Biochemist: How does a binder grip a site where greasy side chains lie among acids and bases, covering the former without stranding the latter? The target is a phosphotyrosine protein phosphatase I domain-containing protein from Thermoplasmata.

Its sequence: MAKKSAKKMRVLFVDEKNDTTSQLAEHYANSLFGDRCEAFSAGPKHDIVDCEMISVAYMSGEDLRKQVSKDFKDEYGLLPRDGEFDYVVFLLKSVYDEWAPRTPWQGRQILADLGGIKDYEYTDDKELMEAYQMLMAKVRGWVSDNIGDAERLKAAVSA

The starting 64-residue minibinder: MSFESLSFSQQRLIIFLMIVAELIDELENNGDPNLTPKAREYVAERYIEEFEYVAERLEKELKQ

Structure prediction before any mutation:
């Protein structure tokens, strides 16, 4: 490892639409480990960033309003032009199964099937907020455990 | 000033409306300079749809 060159580890987080879970993973990786990690996110599709997620995060003191949903074409030019990452982390099993063999992004691949907000049930605004908070805690926990531990991250690489 | 006296649901809907309105305003007036015309059109349509959805939820809350 070339510690003197101080090159940041590049991580791409991938889910279906880059609107919720992958945006959270990017945010936590950059906010918690930005001194040694440069995180990005994308999906095979894009939409807009989940406004409910932005609202819930805002109420807890986190500002996700500048986040941008991107697909693999990267029409916004927000991903590294060389397409090279140290790791590509798939956050949804279905996306991994379809896209890991054909992803345009280079890097060691990890399946971290964290799911998304659709895995949670809620009947009112309080339960909705709690569902987002649970997803946020799940994603933050994975990022803390794996992005924060180089040996654990290497061990997570898929076959 | 009366925000703290509102119900939890009312507070959340107001914050949601502010966030969506700010996203629309940023797109229209000082939008991300990296957006292509095609991307801007798509994002504008989707944010307007989300704003209308939130407005319907607020109307329901007000009719309680």
């Amino acid at each position: 490892m070339a510690k003197k060159s101080a090159k940041k580890m590049r991580v791409l987080f991938v889910d279906e639409k880059n609107d919720t879970t992958s945006q959270l993973a990017e945010h936590y990786a950059n906010s918690l480990f930005g001194d040694r990690c440069e995180a990005f996110s994308a999906g095979p599709k894009h939409d807009i960033v989940d406004c409910e997620m932005i609202s819930v995060a805002y109420m807890s003191g986190e500002d996700l309003r500048k986040q941008v949903s991107k697909d693999f074409k990267d029409e916004y030019g927000l991903l590294p032009r060389d397409g090279e990452f140290d790791y590509v982390v798939f956050l949804l099993k279905s996306v991994y199964d379809e896209w890991a063999p054909r992803t345009p992004w280079q890097g060691r691949q990890i399946l971290a099937d964290l799911g998304g907000i659709k895995d949670y049930e809620y009947t009112d605004d309080k339960e909705l907020m709690e569902a987002y908070q649970m997803l946020m805690a799940k994603v933050r926990g994975w990022v803390s455990d794996n992005i924060g531990d180089a040996e654990r991250l290497k061990a997570a690489v898929s076959a | 000033m009366s925000f703290e006296s509102l119900s939890f649901s009312q507070q959340r809907l107001i914050i949601f409306l502010m966030i969506v309105a700010e996203l629309i305003d940023e797109l229209e007036n000082n939008g991300d300079p990296n957006l292509t015309p095609k991307a801007r059109e798509y994002v504008a349509e989707r944010y307007i749809e989300e704003f209308e959805y939130v407005a319907e939820r607020l109307e329901k809350e007000l009719k309680q």

Structural biologist: Nothing here is measured in a lab; structures and outcomes alike are computed.

Biochemist: Binder Phe16, in the first helix, rests against target Cys51 and Glu52. Is predicted binding impaired by F16E?

Structural biologist: Not at all; it's greatly enhanced, making this candidate the running best. Glu16 keeps both partners and adds target Ser55, which also gains a hydrogen bond from binder Arg12. A polar side chain may suit this spot, though the nearby like charge of Glu52 makes the gain hard to explain.

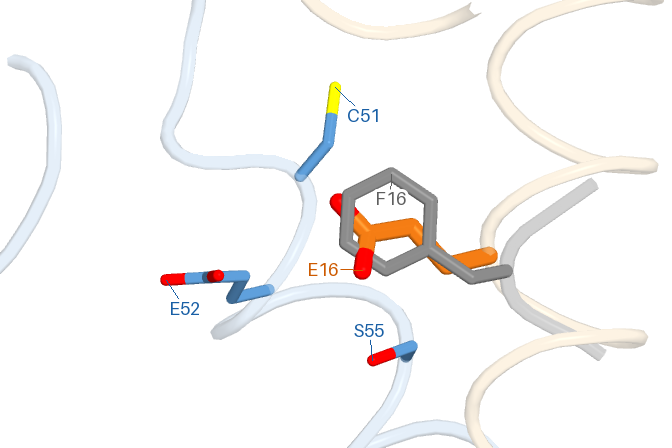
F16E beside target Cys51, Glu52 and Ser55, with the old side chain gray, the new orange and target residues blue. These views use one predicted model apiece and draw its polar contacts as dashes; some don't hold up in repeat predictions, and the text doesn't count them.

Biochemist: Binder Ser9 touches target Asp125, and loop residue Asp32 touches target Tyr76. Does S9T with D32F at least match the running best?

Structural biologist: It surpasses it in the prediction, and both mutations carry forward. Thr9 stays against Asp125, while Phe32 lies on target Lys66 and Val68. Added nonpolar contact plausibly helps, but neither mutation can take sole credit.

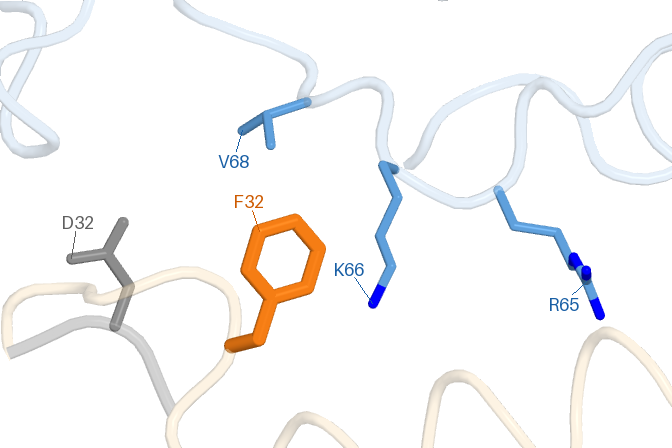
D32F near target Arg65, Lys66 and Val68, with the old binder overlaid on the new pose.

Biochemist: Binder Leu23, in the first helix, grazes target Cys51, Ile54 and Arg65. Is L23I a help, a hindrance or neither?

Structural biologist: Neither, as modelled, so it isn't kept. Ile23 settles against Arg65; this peripheral position seems to accept either isomer.

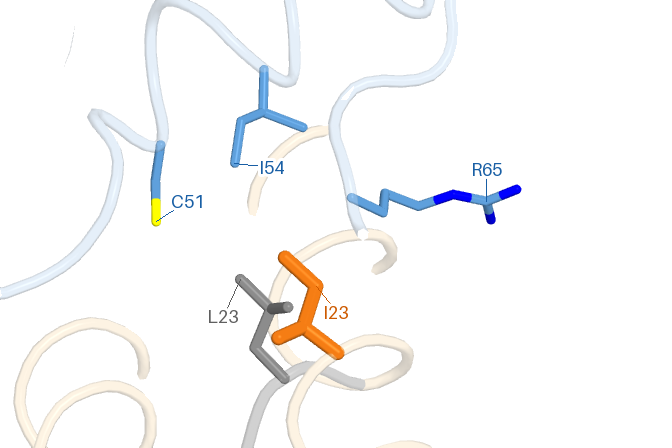
L23I beside target Cys51, Ile54 and Arg65.

Biochemist: Binder Arg12 hydrogen-bonds to target Ser55, pairs with Asp125 and touches Met59 and Leu128. Would R12M with L23I make the binder better?

Structural biologist: Probably not; it looks unchanged. Met12 retains only Met59, so arginine's polar bonds seem dispensable here, perhaps offset by new hydrogen bonds from binder Thr9 to Asp125 and from the binder's Gly31 backbone to target Lys66.

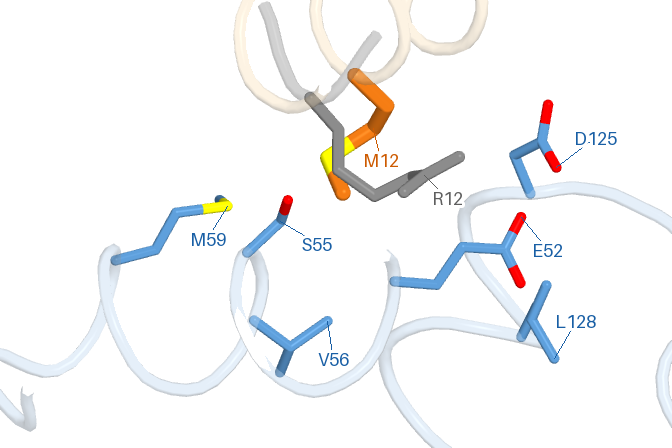
R12M among target Ser55, Met59, Asp125 and Leu128.

Biochemist: Binder loop residue Asn34 brushes target Tyr76, while Lys38, in our second helix, has no lasting partner. Do N34Q and K38E impair predicted binding?

Structural biologist: Yes. Gln34 reaches target Leu78, Glu38 stays unengaged, and binder Pro33 leaves target Val68. The loop may sit less well, though this pair can't separate the causes.

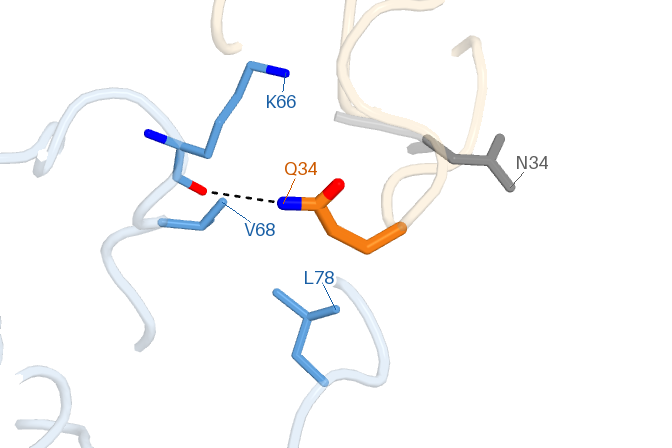
N34Q near target Lys66, Val68 and Leu78, with the old binder overlaid on the new pose.

Biochemist: Binder Arg46, in the second helix, forms a salt bridge with target Asp47 and leans on Ile48. Does R46K with R12M hold level with the running best?

Structural biologist: No, it's predicted to fall far short. Lys46 keeps Ile48 but loses the bridge, and Met12 touches only target Met129. Since R12M is tolerated alongside L23I, suspicion falls on lysine, which lacks arginine's broad, forked tip for engaging a carboxylate.

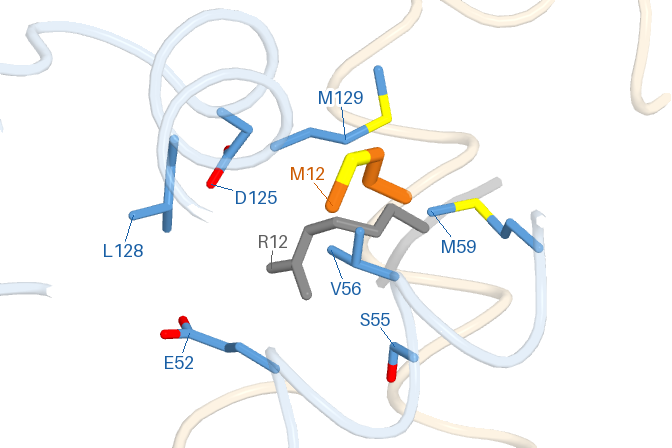
R12M among target Ser55, Met59, Asp125 and Met129.

Biochemist: Binder Glu26, in the first helix, skims target Lys66, and our Phe32 covers Lys66 and Val68. Your verdict on E26D with F32L?

Structural biologist: A predicted hindrance. Asp26 has no steady partner, and Leu32 turns to target Tyr76. Losing the ring's broad contact may be the cost, but the shorter acid could contribute.

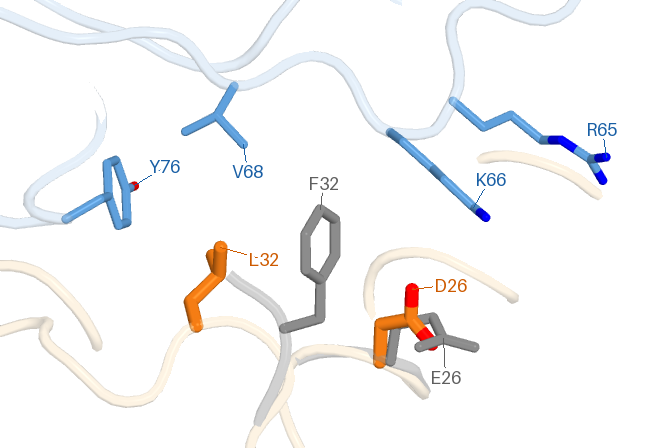
F32L and E26D near target Arg65, Lys66, Val68 and Tyr76.

Biochemist: Back to binder Arg12, which spans target Ser55 and Asp125. Would R12W improve things?

Structural biologist: Probably not; it looks far worse. Trp12 still hydrogen-bonds to Ser55 and touches target Val56, Asp125, Leu128 and Met129, but binder Ile15 and Glu16 lose Ser55. Methionine also lacks the salt bridge and can be tolerated, so rigid bulk is the likelier problem.

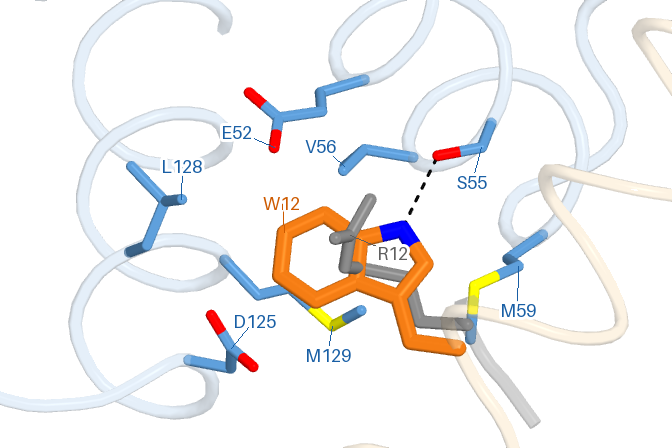
R12W among target Ser55, Val56, Asp125, Leu128 and Met129.

Biochemist: N34Q with R46K alters our light touch on target Tyr76 and our bridge to target Asp47. Does predicted binding suffer?

Structural biologist: Yes, severely. Gln34 meets target Leu78, and Lys46 again loses Asp47. Both Lys46 candidates fare very poorly, which implicates that bridge without isolating it.

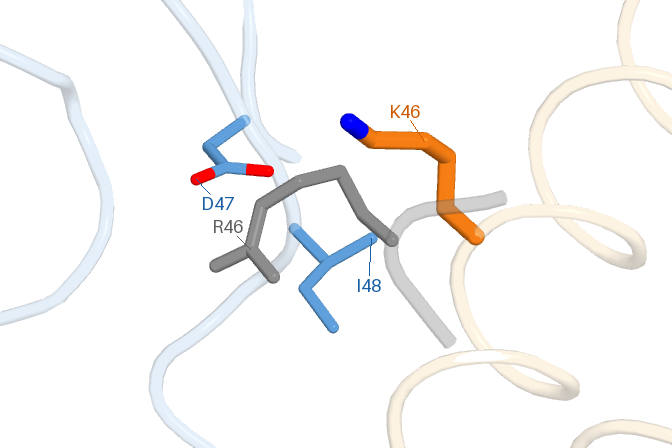
R46K beside target Asp47 and Ile48.

Biochemist: Binder Glu22, in the first helix, forms a salt bridge with target Arg65; Glu45, in the second, has no regular contact. Does E22S with E45D keep up with the running best?

Structural biologist: No, the prediction falls short. Ser22 hardly reaches Arg65, and Asp45 remains unengaged, so the lost charge pair is the likelier cause.

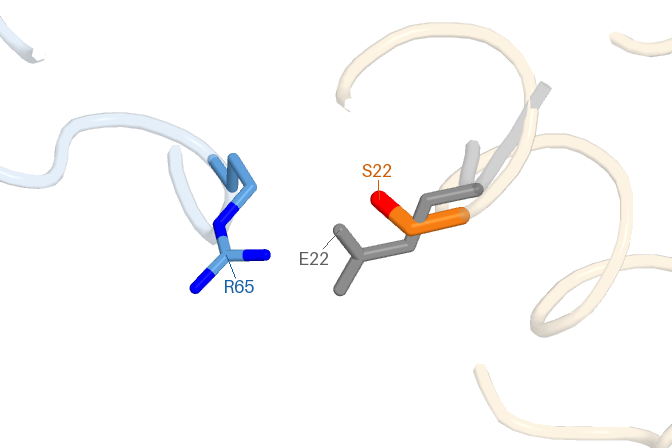
E22S beside target Arg65.

Biochemist: Binder Ala21, in the first helix, makes no consistent contact, and Leu23 only glancing ones. Does A21G with L23I help or hinder?

Structural biologist: Neither, by the prediction. Gly21 gains no partner, and Ile23 again meets target Arg65. Glycine often destabilizes helices, but no net cost shows here.

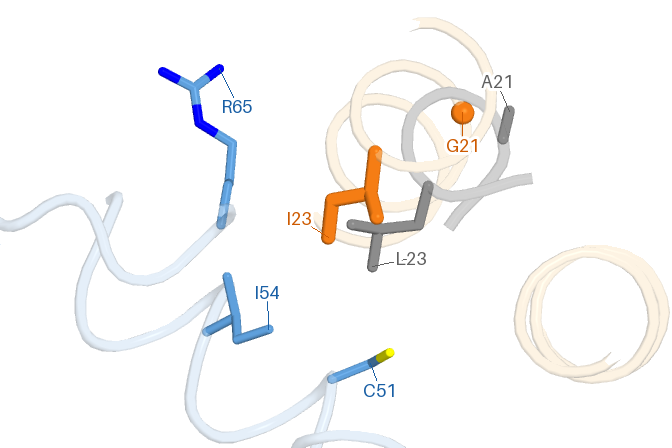
L23I and A21G with target Cys51, Ile54 and Arg65.

Biochemist: Would N34Q alone, replacing the asparagine that brushes target Tyr76, make a better binder?

Structural biologist: Probably not; it looks worse. Gln34 touches target Leu78 and hydrogen-bonds to the Lys66 backbone, yet binder Pro33 loses target Val68, as in every Gln34 candidate. The longer side chain may gain its contacts by displacing the loop.

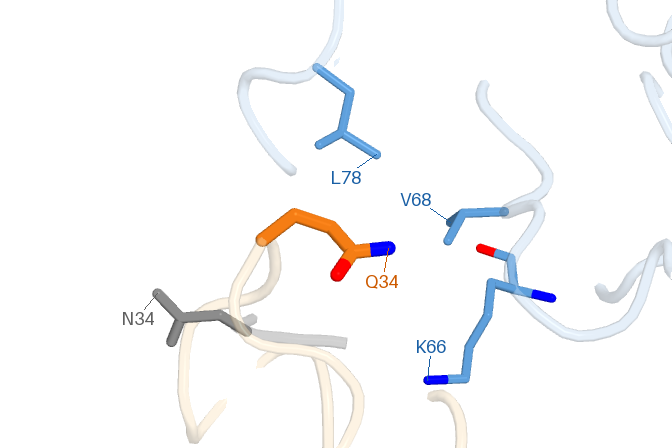
N34Q with target Lys66, Val68 and Leu78, the old binder superimposed on the new pose.

Biochemist: Binder Gln11, in the first helix, just reaches target Met59. Is predicted binding impaired by Q11N?

Structural biologist: Yes, greatly. Asn11, one methylene shorter, has no stable contact. Asparagine is less comfortable in helices, but the contacts don't explain so large a drop.

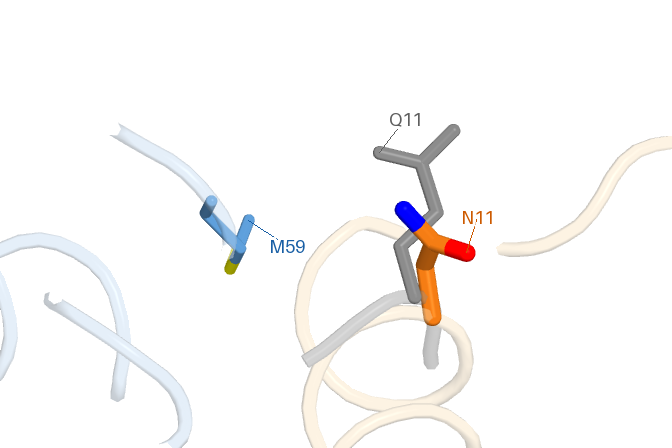
Q11N beside target Met59.

Biochemist: Binder Arg57, in the second helix, pairs with target Asp125, and our Asn34 grazes target Tyr76. Is N34H with R57K at least as good as the running best?

Structural biologist: No, it's computed to be much worse. His34 touches target Leu78, and Lys57 switches its salt bridge to target Glu52. Either a shifted loop or the changed pairing could be responsible.

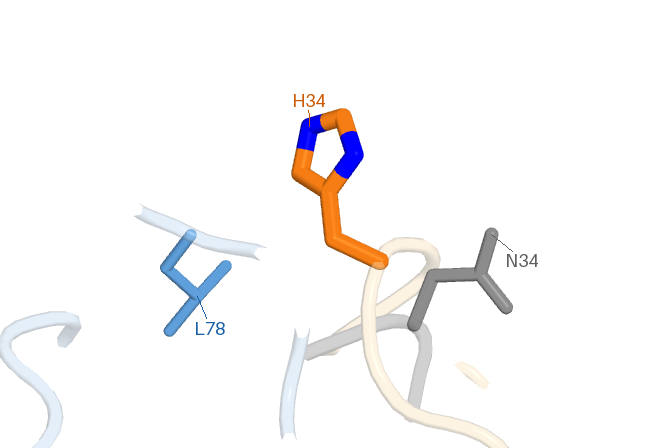
N34H beside target Leu78, with the old binder overlaid on the new pose.

Biochemist: What's your verdict on E22Q, at the glutamate paired with target Arg65?

Structural biologist: A large predicted hindrance. Gln22 hydrogen-bonds to Arg65, but the salt bridge is gone. With shape nearly preserved, charge appears to matter, though why the serine candidate suffers less is unclear.

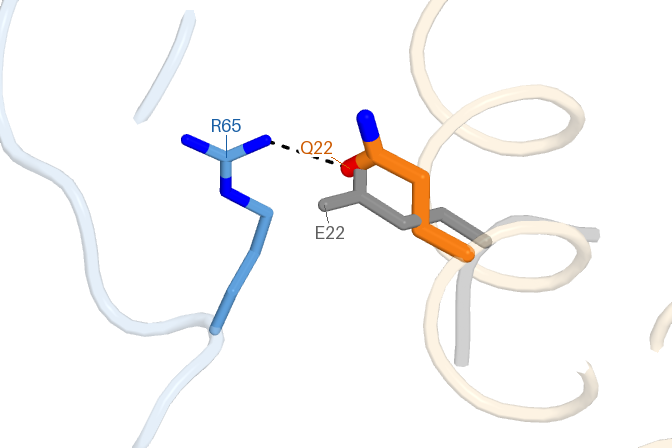
E22Q beside target Arg65.

Biochemist: Binder Val20, in the first helix, sits against target Cys51. Would V20A be an improvement?

Structural biologist: Probably not; it looks much worse. Ala20 no longer reaches Cys51, and removing two methyl groups likely leaves a gap in the nonpolar packing.

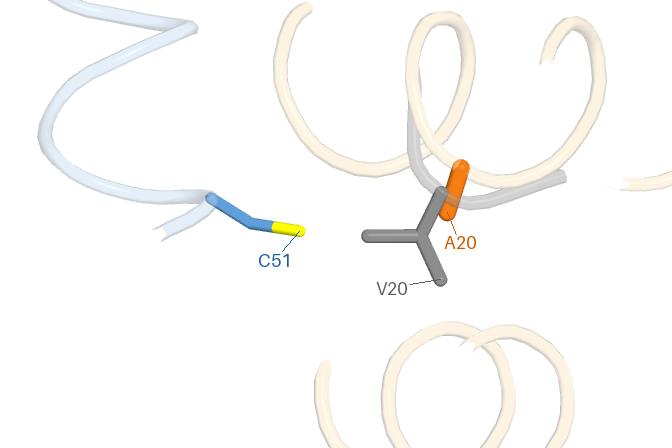
V20A beside target Cys51.

Biochemist: Binder Glu22 pairs with target Arg65, and our Glu26 skims target Lys66. Do E22D and E26D weaken predicted binding?

Structural biologist: Yes, although both aspartates form salt bridges with those partners. Binder Phe32 loses Lys66, and our Pro33 and Thr36 lose target Val68 and Glu75, respectively. Shorter acids may secure their pairings at the loop's expense, but neither mutation is isolated.

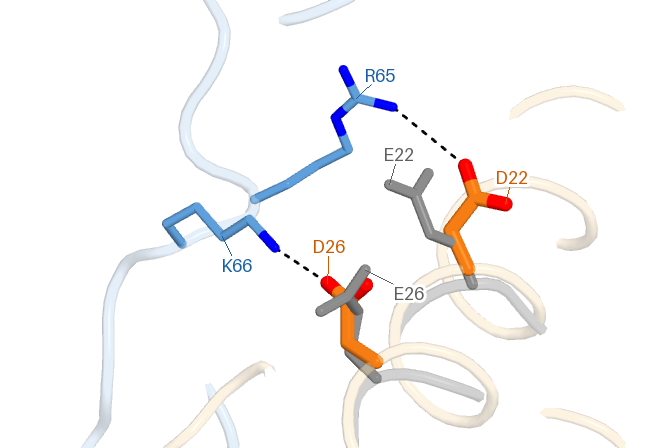
E22D and E26D beside target Arg65 and Lys66.

Biochemist: Which candidate is best overall?

Structural biologist: The one carrying F16E, S9T and D32F. It's predicted to be far better than the start, with a confidently modelled interface.

Its sequence: MSFESLSFTQQRLIIELMIVAELIDELENNGFPNLTPKAREYVAERYIEEFEYVAERLEKELKQ

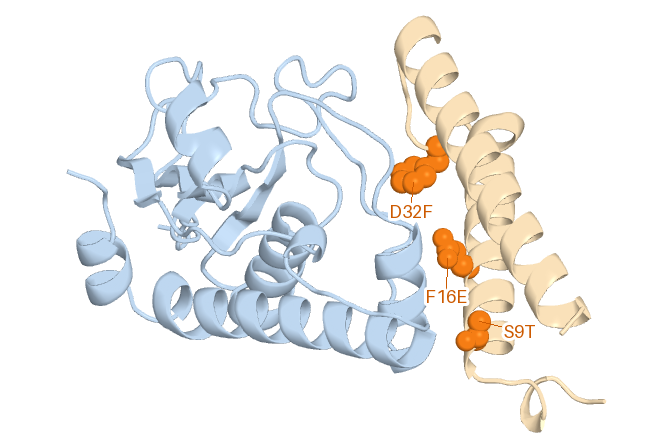
The final complex, target pale blue and binder pale orange, with side chains that differ from the start as orange spheres.

Biochemist: So what does this target want from a binder?

Structural biologist: The predictions favor a first helix laying nonpolar Ile15, Ile19 and Val20 along target Cys51, Ile54, Tyr58 and Met59, with glutamate over phenylalanine at binder position 16. Around that patch they favor long, charged side chains: binder Glu22 for target Arg65 and, less certainly, binder Arg46 and Arg57 for target Asp47 and Asp125. In the loop they favor Phe32 against target Lys66 and Val68, a gain seen together with binder Thr9.

They disfavor shrinking binder Val20 or Gln11, neutralizing Glu22, enlarging Asn34, and tryptophan at position 12, while position 23 accepts leucine or isoleucine. Extra hydrogen bonds or salt bridges don't ensure a better prediction, so weigh each new contact against the packing it displaces.